The site on this DUF1284 domain-containing protein poses a problem of mixed chemistry. Aromatic and aliphatic side chains lie among charged ones, across both helices and loops, so a partner has to cover nonpolar surface while leaving the neighbouring charges either paired or in water.

The target sequence is: MKAKLRGHHLICLNFFRGEGYSEEFIKNIYSVILKEKVEIVKGADDVCARCPYLKDNKCSSNEYTDEKIMLQDKEALELLGFRQGMIVDWRIISDKLPRIMEEWKKQFCLDCGYQKVCFPFTLH

The starting binder, an 80-residue minibinder, is: RVRELRMALRFHVEMTIFDYRAHRKNLRDYRRVRSGKMKHHPFPPDGLRAVVLMMRREWRYNLARSRILLPALIRAIRAQ

Predicted structure:
Amino acid sequence: MKAKLRGHHLICLNFFRGEGYSEEFIKNIYSVILKEKVEIVKGADDVCARCPYLKDNKCSSNEYTDEKIMLQDKEALELLGFRQGMIVDWRIISDKLPRIMEEWKKQFCLDCGYQKVCFPFTLH
Amino acid sequence: RVRELRMALRFHVEMTIFDYRAHRKNLRDYRRVRSGKMKHHPFPPDGLRAVVLMMRREWRYNLARSRILLPALIRAIRAQ
């Protein structure tokens, strides 16, 4: 079994440790990250399927437009060197993070609402 | 070379600490659910056990990477 994940979820879910909007959301993310393989998709993915902010197959969060999220996905894939449709192991994703995380944080994490959750030690 | 090794070492050390803390929390929750001290948890007991084992694997992996990268960084600094 494999999880279907959009670009920025390939990076951000490595830092998921049980905090989320609802029991259903948390349960869904755990089921996603426990799968050993990931298929890279465009647009709403398996995480989005249980997100309370999903409306009309688009994110409706206060802080993020669908365009901004799609740009984040594009940049995540470029930094990781992945393409839509690839199937990868979580280990392959996580092994790339040390080289890309400084740039990813600078571009996207400084104004993210989850930065204290993901980076309690080092992110400003 | 030194910059890349420093970044990798910092990442794996921070992830070791992060994963270890998550592992300990999840293990505590698992034990409390199994003993009946915690009646409700977002994840069923079998799923929570899988999360505990996953987090244990991750923090041990990051620690092992850290142990490899520290001497490599020291050697790279000395070679400058």
């Amino acid at each position: 079994m494999k999880a279907k994940l959009r670009g920025h979820h390939l990076i951000c879910l490595n830092f998921f440790r049980g905090e989320g909007y609802s029991e259903e959301f948390i349960k869904n993310i755990y089921s996603v990250i426990l799968k050993e393989k990931v298929e890279i998709v465009k647009g709403a993915d398996d995480v989005c399927a249980r997100c309370p902010y999903l409306k009309d197959n688009k994110c409706s969060s206060n802080e993020y437009t669908d365009e901004k999220i799609m740009l984040q996905d594009k940049e995540a894939l470029e930094l990781l060197g992945f393409r839509q449709g690839m199937i990868v192991d979580w280990r392959i994703i996580s092994d790339k993070l040390p080289r890309i995380m400084e740039e990813w944080k600078k571009q996207f994490c400084l104004d993210c609402g989850y930065q204290k959750v993901c980076f309690p030690f080092t992110l400003h | 070379r030194v910059r890349e090794l420093r970044m990798a070492l910092r990442f794996h050390v921070e992830m070791t600490i992060f994963d270890y803390r998550a592992h300990r929390k999840n293990l505590r929750d698992y034990r409390r659910v199994r003993s009946g001290k915690m009646k409700h948890h977002p994840f069923p007991p079998d799923g929570l056990r899988a999360v505990v084992l996953m987090m244990r694997r991750e923090w041990r992996y990051n620690l092992a990477r850290s142990r490899i990268l520290l001497p490599a960084l020291i050697r790279a600094i000395r070679a400058q």

The binder's first helix runs past target Phe15, Arg17, Pro98 and Phe121. A connecting loop lies near target Glu23 and Lys27, and the second helix faces target Tyr30, Leu34 and Arg91. All structures here are computed, and every statement about binding rests on prediction, with nothing measured. Each mutant is compared with the baseline, the best design up to that point.

## Mutant 1: position 21

The mutation p.Arg21Val leaves predicted affinity about the same. Arg21, in the binder's first helix, rests against target Phe121, whereas the shorter valine makes no lasting contact. That interaction appears to be dispensable, and the starting design remains the baseline.

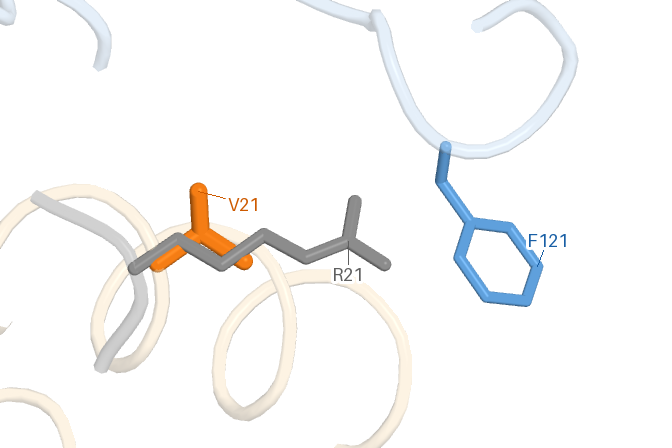
The p.Arg21Val site beside target Phe121, with the old side chain in gray, the new one in orange and target residues in blue. Here and below, any dashes link polar atoms that lie close in one sampled model; the discussion ignores those that don't recur across predictions.

## Mutant 2: position 18

With p.Phe18Met, predicted affinity increases. The phenylalanine in the first helix lies against target Phe15, Arg17 and Pro120. Methionine keeps Pro120 but otherwise turns to target Cys118 and Phe121, and binder Glu14 also comes to rest on Phe121. A flexible thioether chain may follow the contour of this target loop better than a rigid ring does. The mutant becomes the baseline.

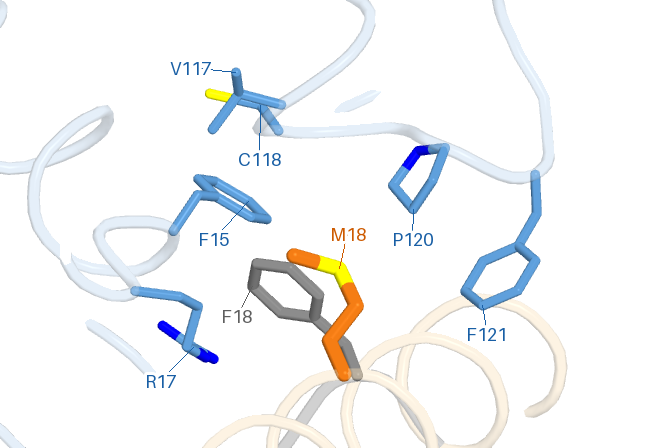
The p.Phe18Met site among target Phe15, Arg17, Val117, Cys118, Pro120 and Phe121.

## Mutant 3: position 54

Predicted affinity holds steady after p.Met54Tyr. From the second helix, either side chain covers target Ile33 and Leu34. Elsewhere, binder Met18 gains contact with target Arg17, while binder Ala50 loses target Leu34. This aliphatic patch seems to accept a ring as readily as a chain, and Met54 stays.

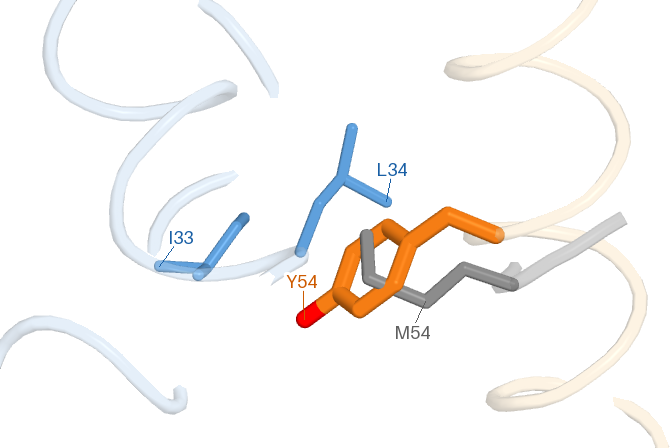
The p.Met54Tyr site facing target Ile33 and Leu34.

## Mutant 4: positions 12, 14 and 21

The combination p.His12Ile + p.Glu14Trp + p.Arg21Phe decreases predicted affinity sharply. In the baseline's first helix, His12 grazes target Pro98, Glu14 leans on target Phe121, and Arg21 just reaches the same ring. The mutant cannot be placed reliably on the target, so there are no new contacts to interpret. Three polar side chains become hydrophobic at once, and the bulky tryptophan might crowd the target loop, but the loss cannot be assigned to any one mutation. None is kept.

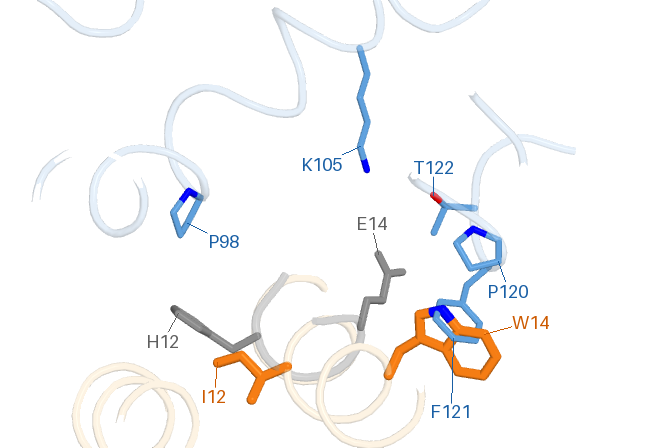
The mutations p.Glu14Trp and p.His12Ile laid onto the earlier design's pose, near target Pro98, Lys105, Pro120, Phe121 and Thr122.

## Mutant 5: position 43

Predicted affinity increases with p.Phe43Leu. In the binder's loop, leucine meets the same target residues as phenylalanine, Lys27 and Tyr30. The new interaction arises nearby, where binder His40 settles against target Glu23 and forms a hydrogen bond to it. The smaller side chain plausibly lets the loop seat more closely while preserving its nonpolar contact. Leu43 joins Met18 in the baseline.

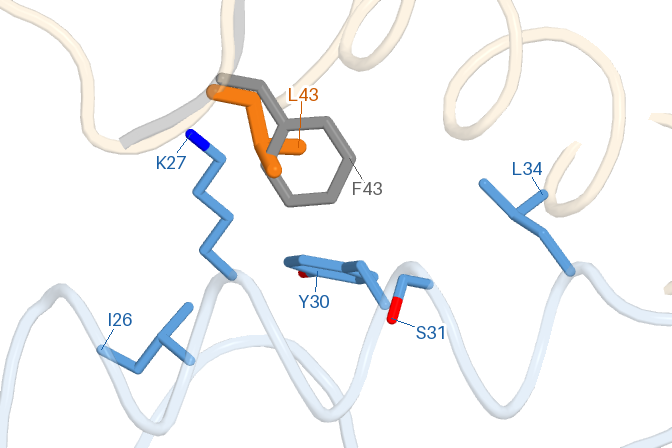
The p.Phe43Leu site with target Ile26, Lys27, Tyr30, Ser31 and Leu34.

## Mutant 6: position 3

The exchange p.Arg3Lys has no appreciable effect on predicted affinity. Arg3, near the start of the binder's first helix, forms a salt bridge with target Glu102. Lysine retains the positive charge but only brushes that residue. The bridge may be worth little, as is common for ion pairs that compete with water. The baseline keeps arginine.

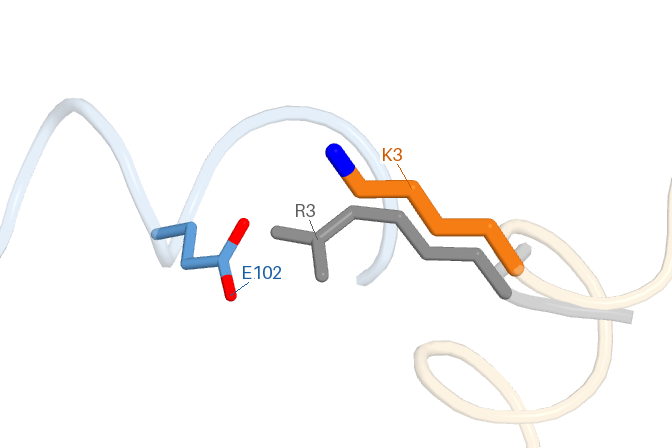
The p.Arg3Lys site opposite target Glu102.

## Mutant 7: position 21

After p.Arg21Lys, predicted affinity is essentially unchanged. In this baseline the arginine makes only glancing contact with target Phe121, and lysine finds no stable partner. Together with the earlier valine, this suggests that the binder depends little on an arginine here. The mutation is set aside.

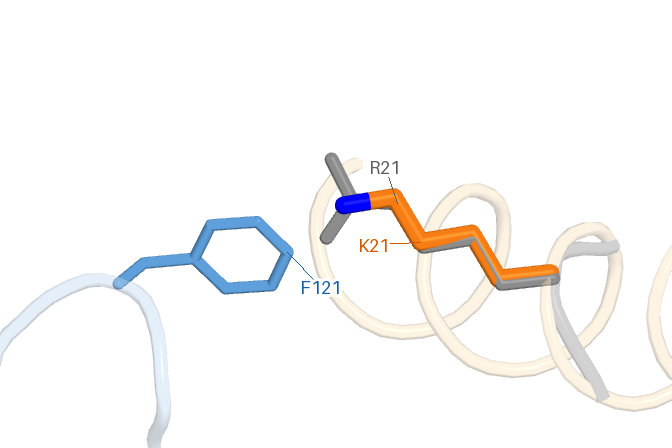
The p.Arg21Lys site next to target Phe121.

## Mutant 8: position 7

Introducing p.Met7Arg leaves predicted affinity level. The methionine in the first helix skims target Pro98 and Glu102, and arginine converts this into a salt bridge with Glu102. Binder Arg3 already pairs with that carboxylate, so another cation may gain no more than it pays in lost hydration. Met7 is retained.

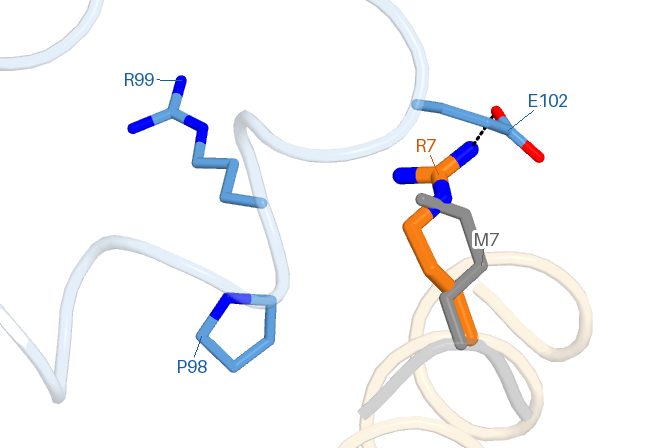
The p.Met7Arg site with target Pro98, Arg99 and Glu102.

## Mutant 9: positions 11, 17 and 55

Together, p.Phe11Tyr + p.Ile17Met + p.Met55Phe increase predicted affinity. In the first helix, Tyr11 occupies the same hydrophobic patch as phenylalanine, formed by target Phe15, Leu97, Pro98 and Met101, and binder Met17 takes over isoleucine's contact with target Phe121. In the second helix, Phe55 keeps methionine's contact with target Arg17 and also reaches target Tyr30. Binder Met7 now lies against target Glu102, while binder Glu14 leaves target Phe121.

A better nonpolar fit is a reasonable explanation, although this mutant does not separate the contributions. All three mutations enter the baseline.

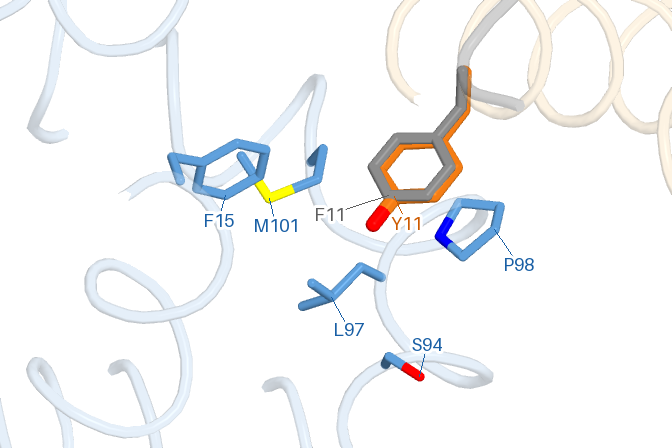
The p.Phe11Tyr site among target Phe15, Ser94, Leu97, Pro98 and Met101.

## Mutant 10: position 11

The reversion p.Tyr11Phe makes little difference to predicted affinity. The ring still sits against target Phe15, Leu97, Pro98 and Met101, though binder Met7 and His12 lose their contacts with target Glu102 and Pro98, respectively. The hydroxyl therefore seems unnecessary, and is unlikely to explain the preceding gain by itself. Tyr11 stays in the baseline.

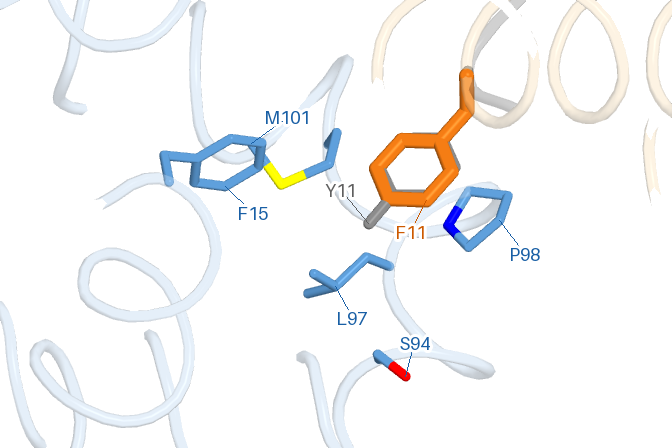
The p.Tyr11Phe site among target Phe15, Ser94, Leu97, Pro98 and Met101.

## Mutant 11: position 10

Reversing a charge through p.Arg10Glu leaves predicted affinity much as it is. From the first helix, arginine only just reaches target Thr122 and Leu123. Glutamate has no persistent contact, and binder Glu14 returns to target Phe121. Tolerance of either charge suggests that position 10 is peripheral, and the baseline is unaltered.

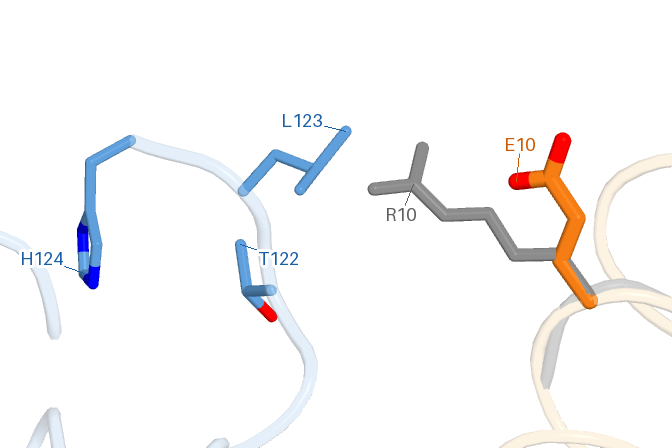
The p.Arg10Glu site near target Thr122, Leu123 and His124.

## Mutant 12: position 55

Predicted affinity scarcely moves with p.Phe55Asn. The phenylalanine spans target Arg17 and Tyr30, whereas the small polar amide only grazes Arg17. Meanwhile, binder Arg10 and Val13 gain contact with target Leu123, and binder Glu14 with target Phe121. Either these first-helix contacts compensate or the ring contributes little. Phe55 is kept, and the source of the ninth mutant's gain remains open, since p.Ile17Met has not been examined alone.

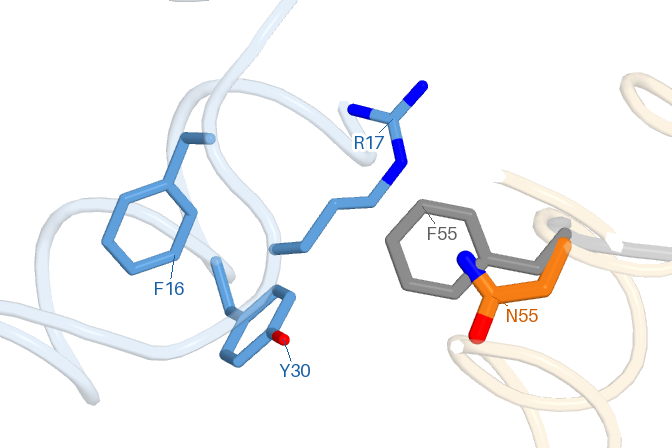
The p.Phe55Asn site with target Phe16, Arg17 and Tyr30.

## Mutant 13: position 61

With p.Tyr61Ala, predicted affinity decreases. The tyrosine in the second helix lies along target Arg91 and forms a hydrogen bond to target Asp95, and alanine does neither. The salt bridge from binder Glu58 to target Arg91 also disappears, as does the presumably unfavorable approach of binder Arg57 to that same positive charge. Tyrosine probably secures this part of the helix by offering a flat face to the arginine and a hydroxyl to the carboxylate. It remains in the baseline.

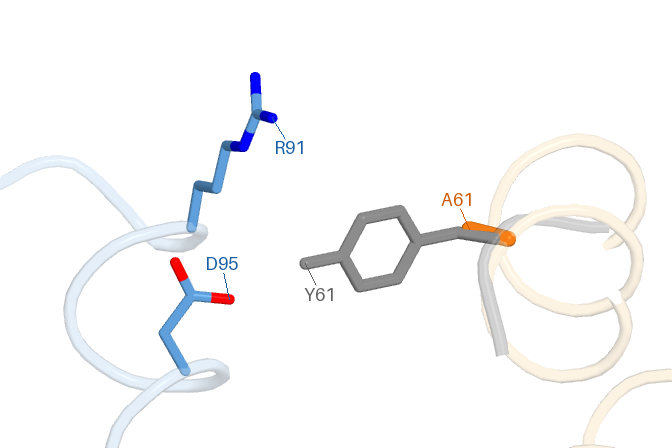
The p.Tyr61Ala site facing target Arg91 and Asp95.

## Mutant 14: position 3

No clear change in predicted affinity follows p.Arg3His. The salt bridge to target Glu102 gives way to a hydrogen bond with the same residue. Arginine, lysine and histidine thus fare alike, which supports the view that a full ion pair is optional here. Binder Arg3 stays.

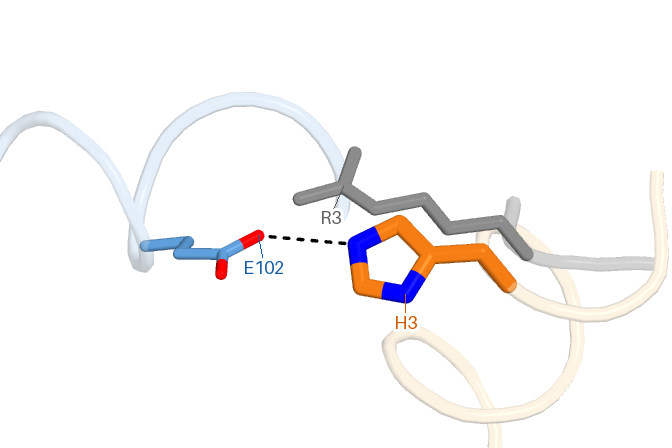
The p.Arg3His site opposite target Glu102.

## Mutant 15: position 50

The mutant p.Ala50Ser roughly matches the baseline in predicted affinity. Both small side chains contact target Leu34 from the second helix, and the added hydroxyl gains no hydrogen bond to the target. Their similar size probably accounts for the tolerance, and alanine is retained.

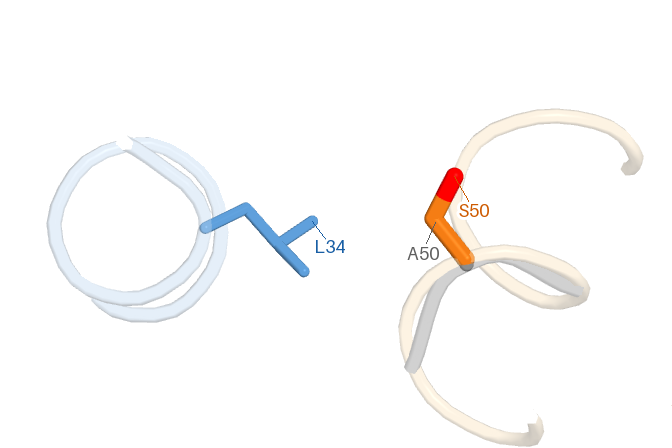
The p.Ala50Ser site beside target Leu34.

## Mutant 16: position 8

For p.Ala8Leu, predicted affinity stays about level. Alanine in the first helix hardly reaches target Pro98, while leucine rests on both Pro98 and Arg99 of the target. Binder Glu4 also gains a salt bridge to that arginine. These added contacts do not explain the flat result, and the mutation is not carried forward.

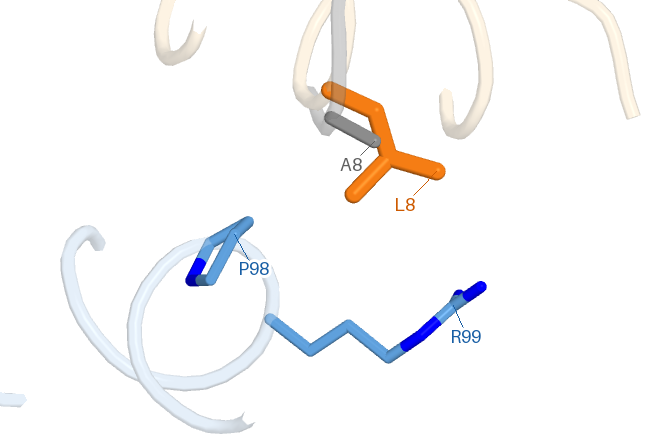
The p.Ala8Leu site with target Pro98 and Arg99.

## Mutant 17: position 51

The mutation p.Val51Met decreases predicted affinity. Valine in the second helix sits against target Tyr30. Methionine keeps that contact and extends to target Leu34, and binder Met18 gains target Cys118, so the contacts alone do not account for the loss. Possibly a compact, branched residue fits this space with less strain than a long chain that must be held still. Val51 remains.

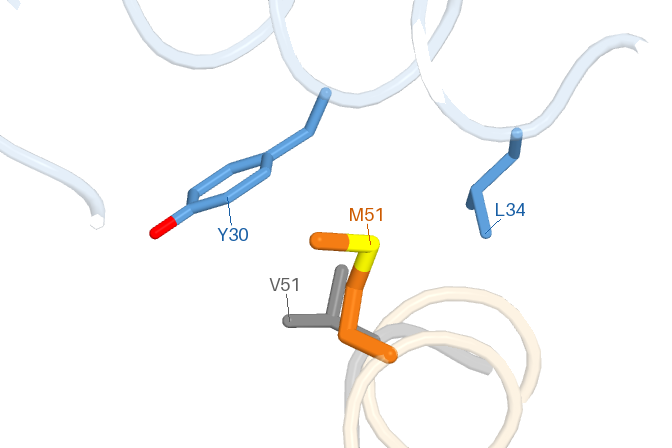
The p.Val51Met site facing target Tyr30 and Leu34.

## Mutant 18: positions 12, 40 and 42

Predicted affinity decreases with p.His12Glu + p.His40Lys + p.Pro42Asn. In the first helix, histidine's contact with target Pro98 dwindles to a light touch by glutamate. In the binder's loop, Lys40 loses both the hydrogen bond and the close fit that histidine has with target Glu23, while Asn42 meets that glutamate as proline does. Binder Met18 also loses target Phe15. The missing hydrogen bond and a loop loosened by removing proline are plausible causes, but neither is isolated. The baseline stands.

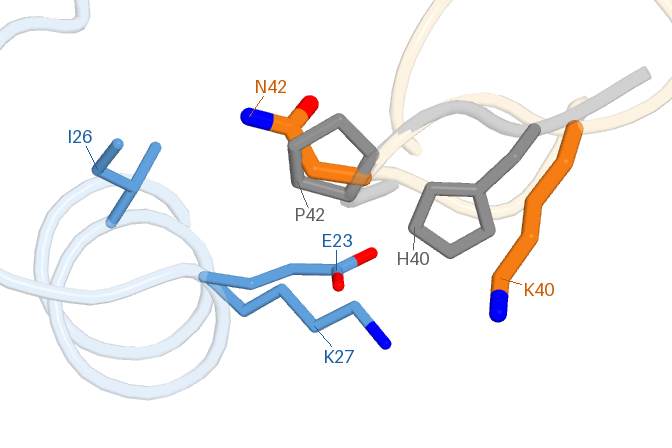
The p.Pro42Asn and p.His40Lys sites with target Glu23, Ile26 and Lys27.

## What the site asks of a binder

The best design overall carries p.Phe11Tyr + p.Ile17Met + p.Phe18Met + p.Phe43Leu + p.Met55Phe. Its predicted affinity is far higher than that of the start, and its interface is modelled with confidence.

Its sequence is: RVRELRMALRYHVEMTMMDYRAHRKNLRDYRRVRSGKMKHHPLPPDGLRAVVLMFRREWRYNLARSRILLPALIRAIRAQ

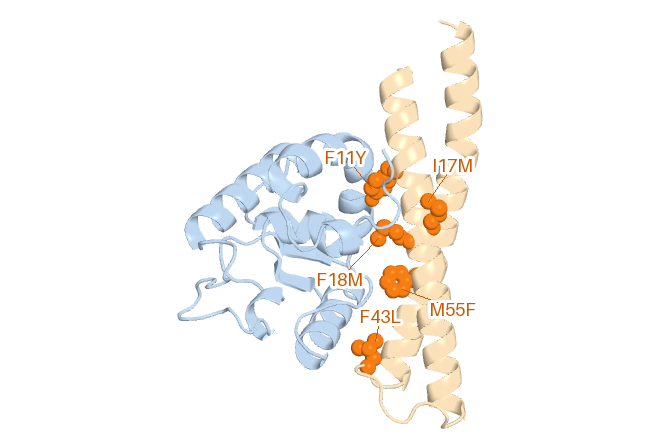
The whole final complex, with the target in pale blue, the binder in pale orange and the side chains that differ from the start as orange spheres.

Along the binder's first helix, the predictions favor flexible methionine over phenylalanine at position 18, where it finally contacts target Phe15, Arg17, Pro120 and Phe121. Either phenylalanine or tyrosine serves at position 11, on the patch around target Leu97. Binder Met17 and Phe55 are supported only as part of a combination, and the latter can give way to asparagine. Binder Met15 against target Phe15, and the salt bridge from binder Asp19 to target Arg17, are present in both the first and final designs but are untested.

In the loop, the predictions favor leucine over phenylalanine at position 43, against target Lys27 and Tyr30, with binder His40 and Pro42 kept beside target Glu23. In the second helix they favor compact valine at position 51, on target Tyr30, and tyrosine at position 61, where ring and hydroxyl engage target Arg91 and Asp95.

The changes predicted to cost affinity are truncating binder Tyr61, lengthening Val51 to methionine, placing large hydrophobic residues at positions 12, 14 and 21 together, and the joint replacement of His12, His40 and Pro42. The single substitutions at binder positions 3, 7, 8, 10, 21, 50 and 54 change little, even when they add a salt bridge. At this site the predictions appear to favor side chains of well-matched size and flexibility over extra bulk or charge pairing.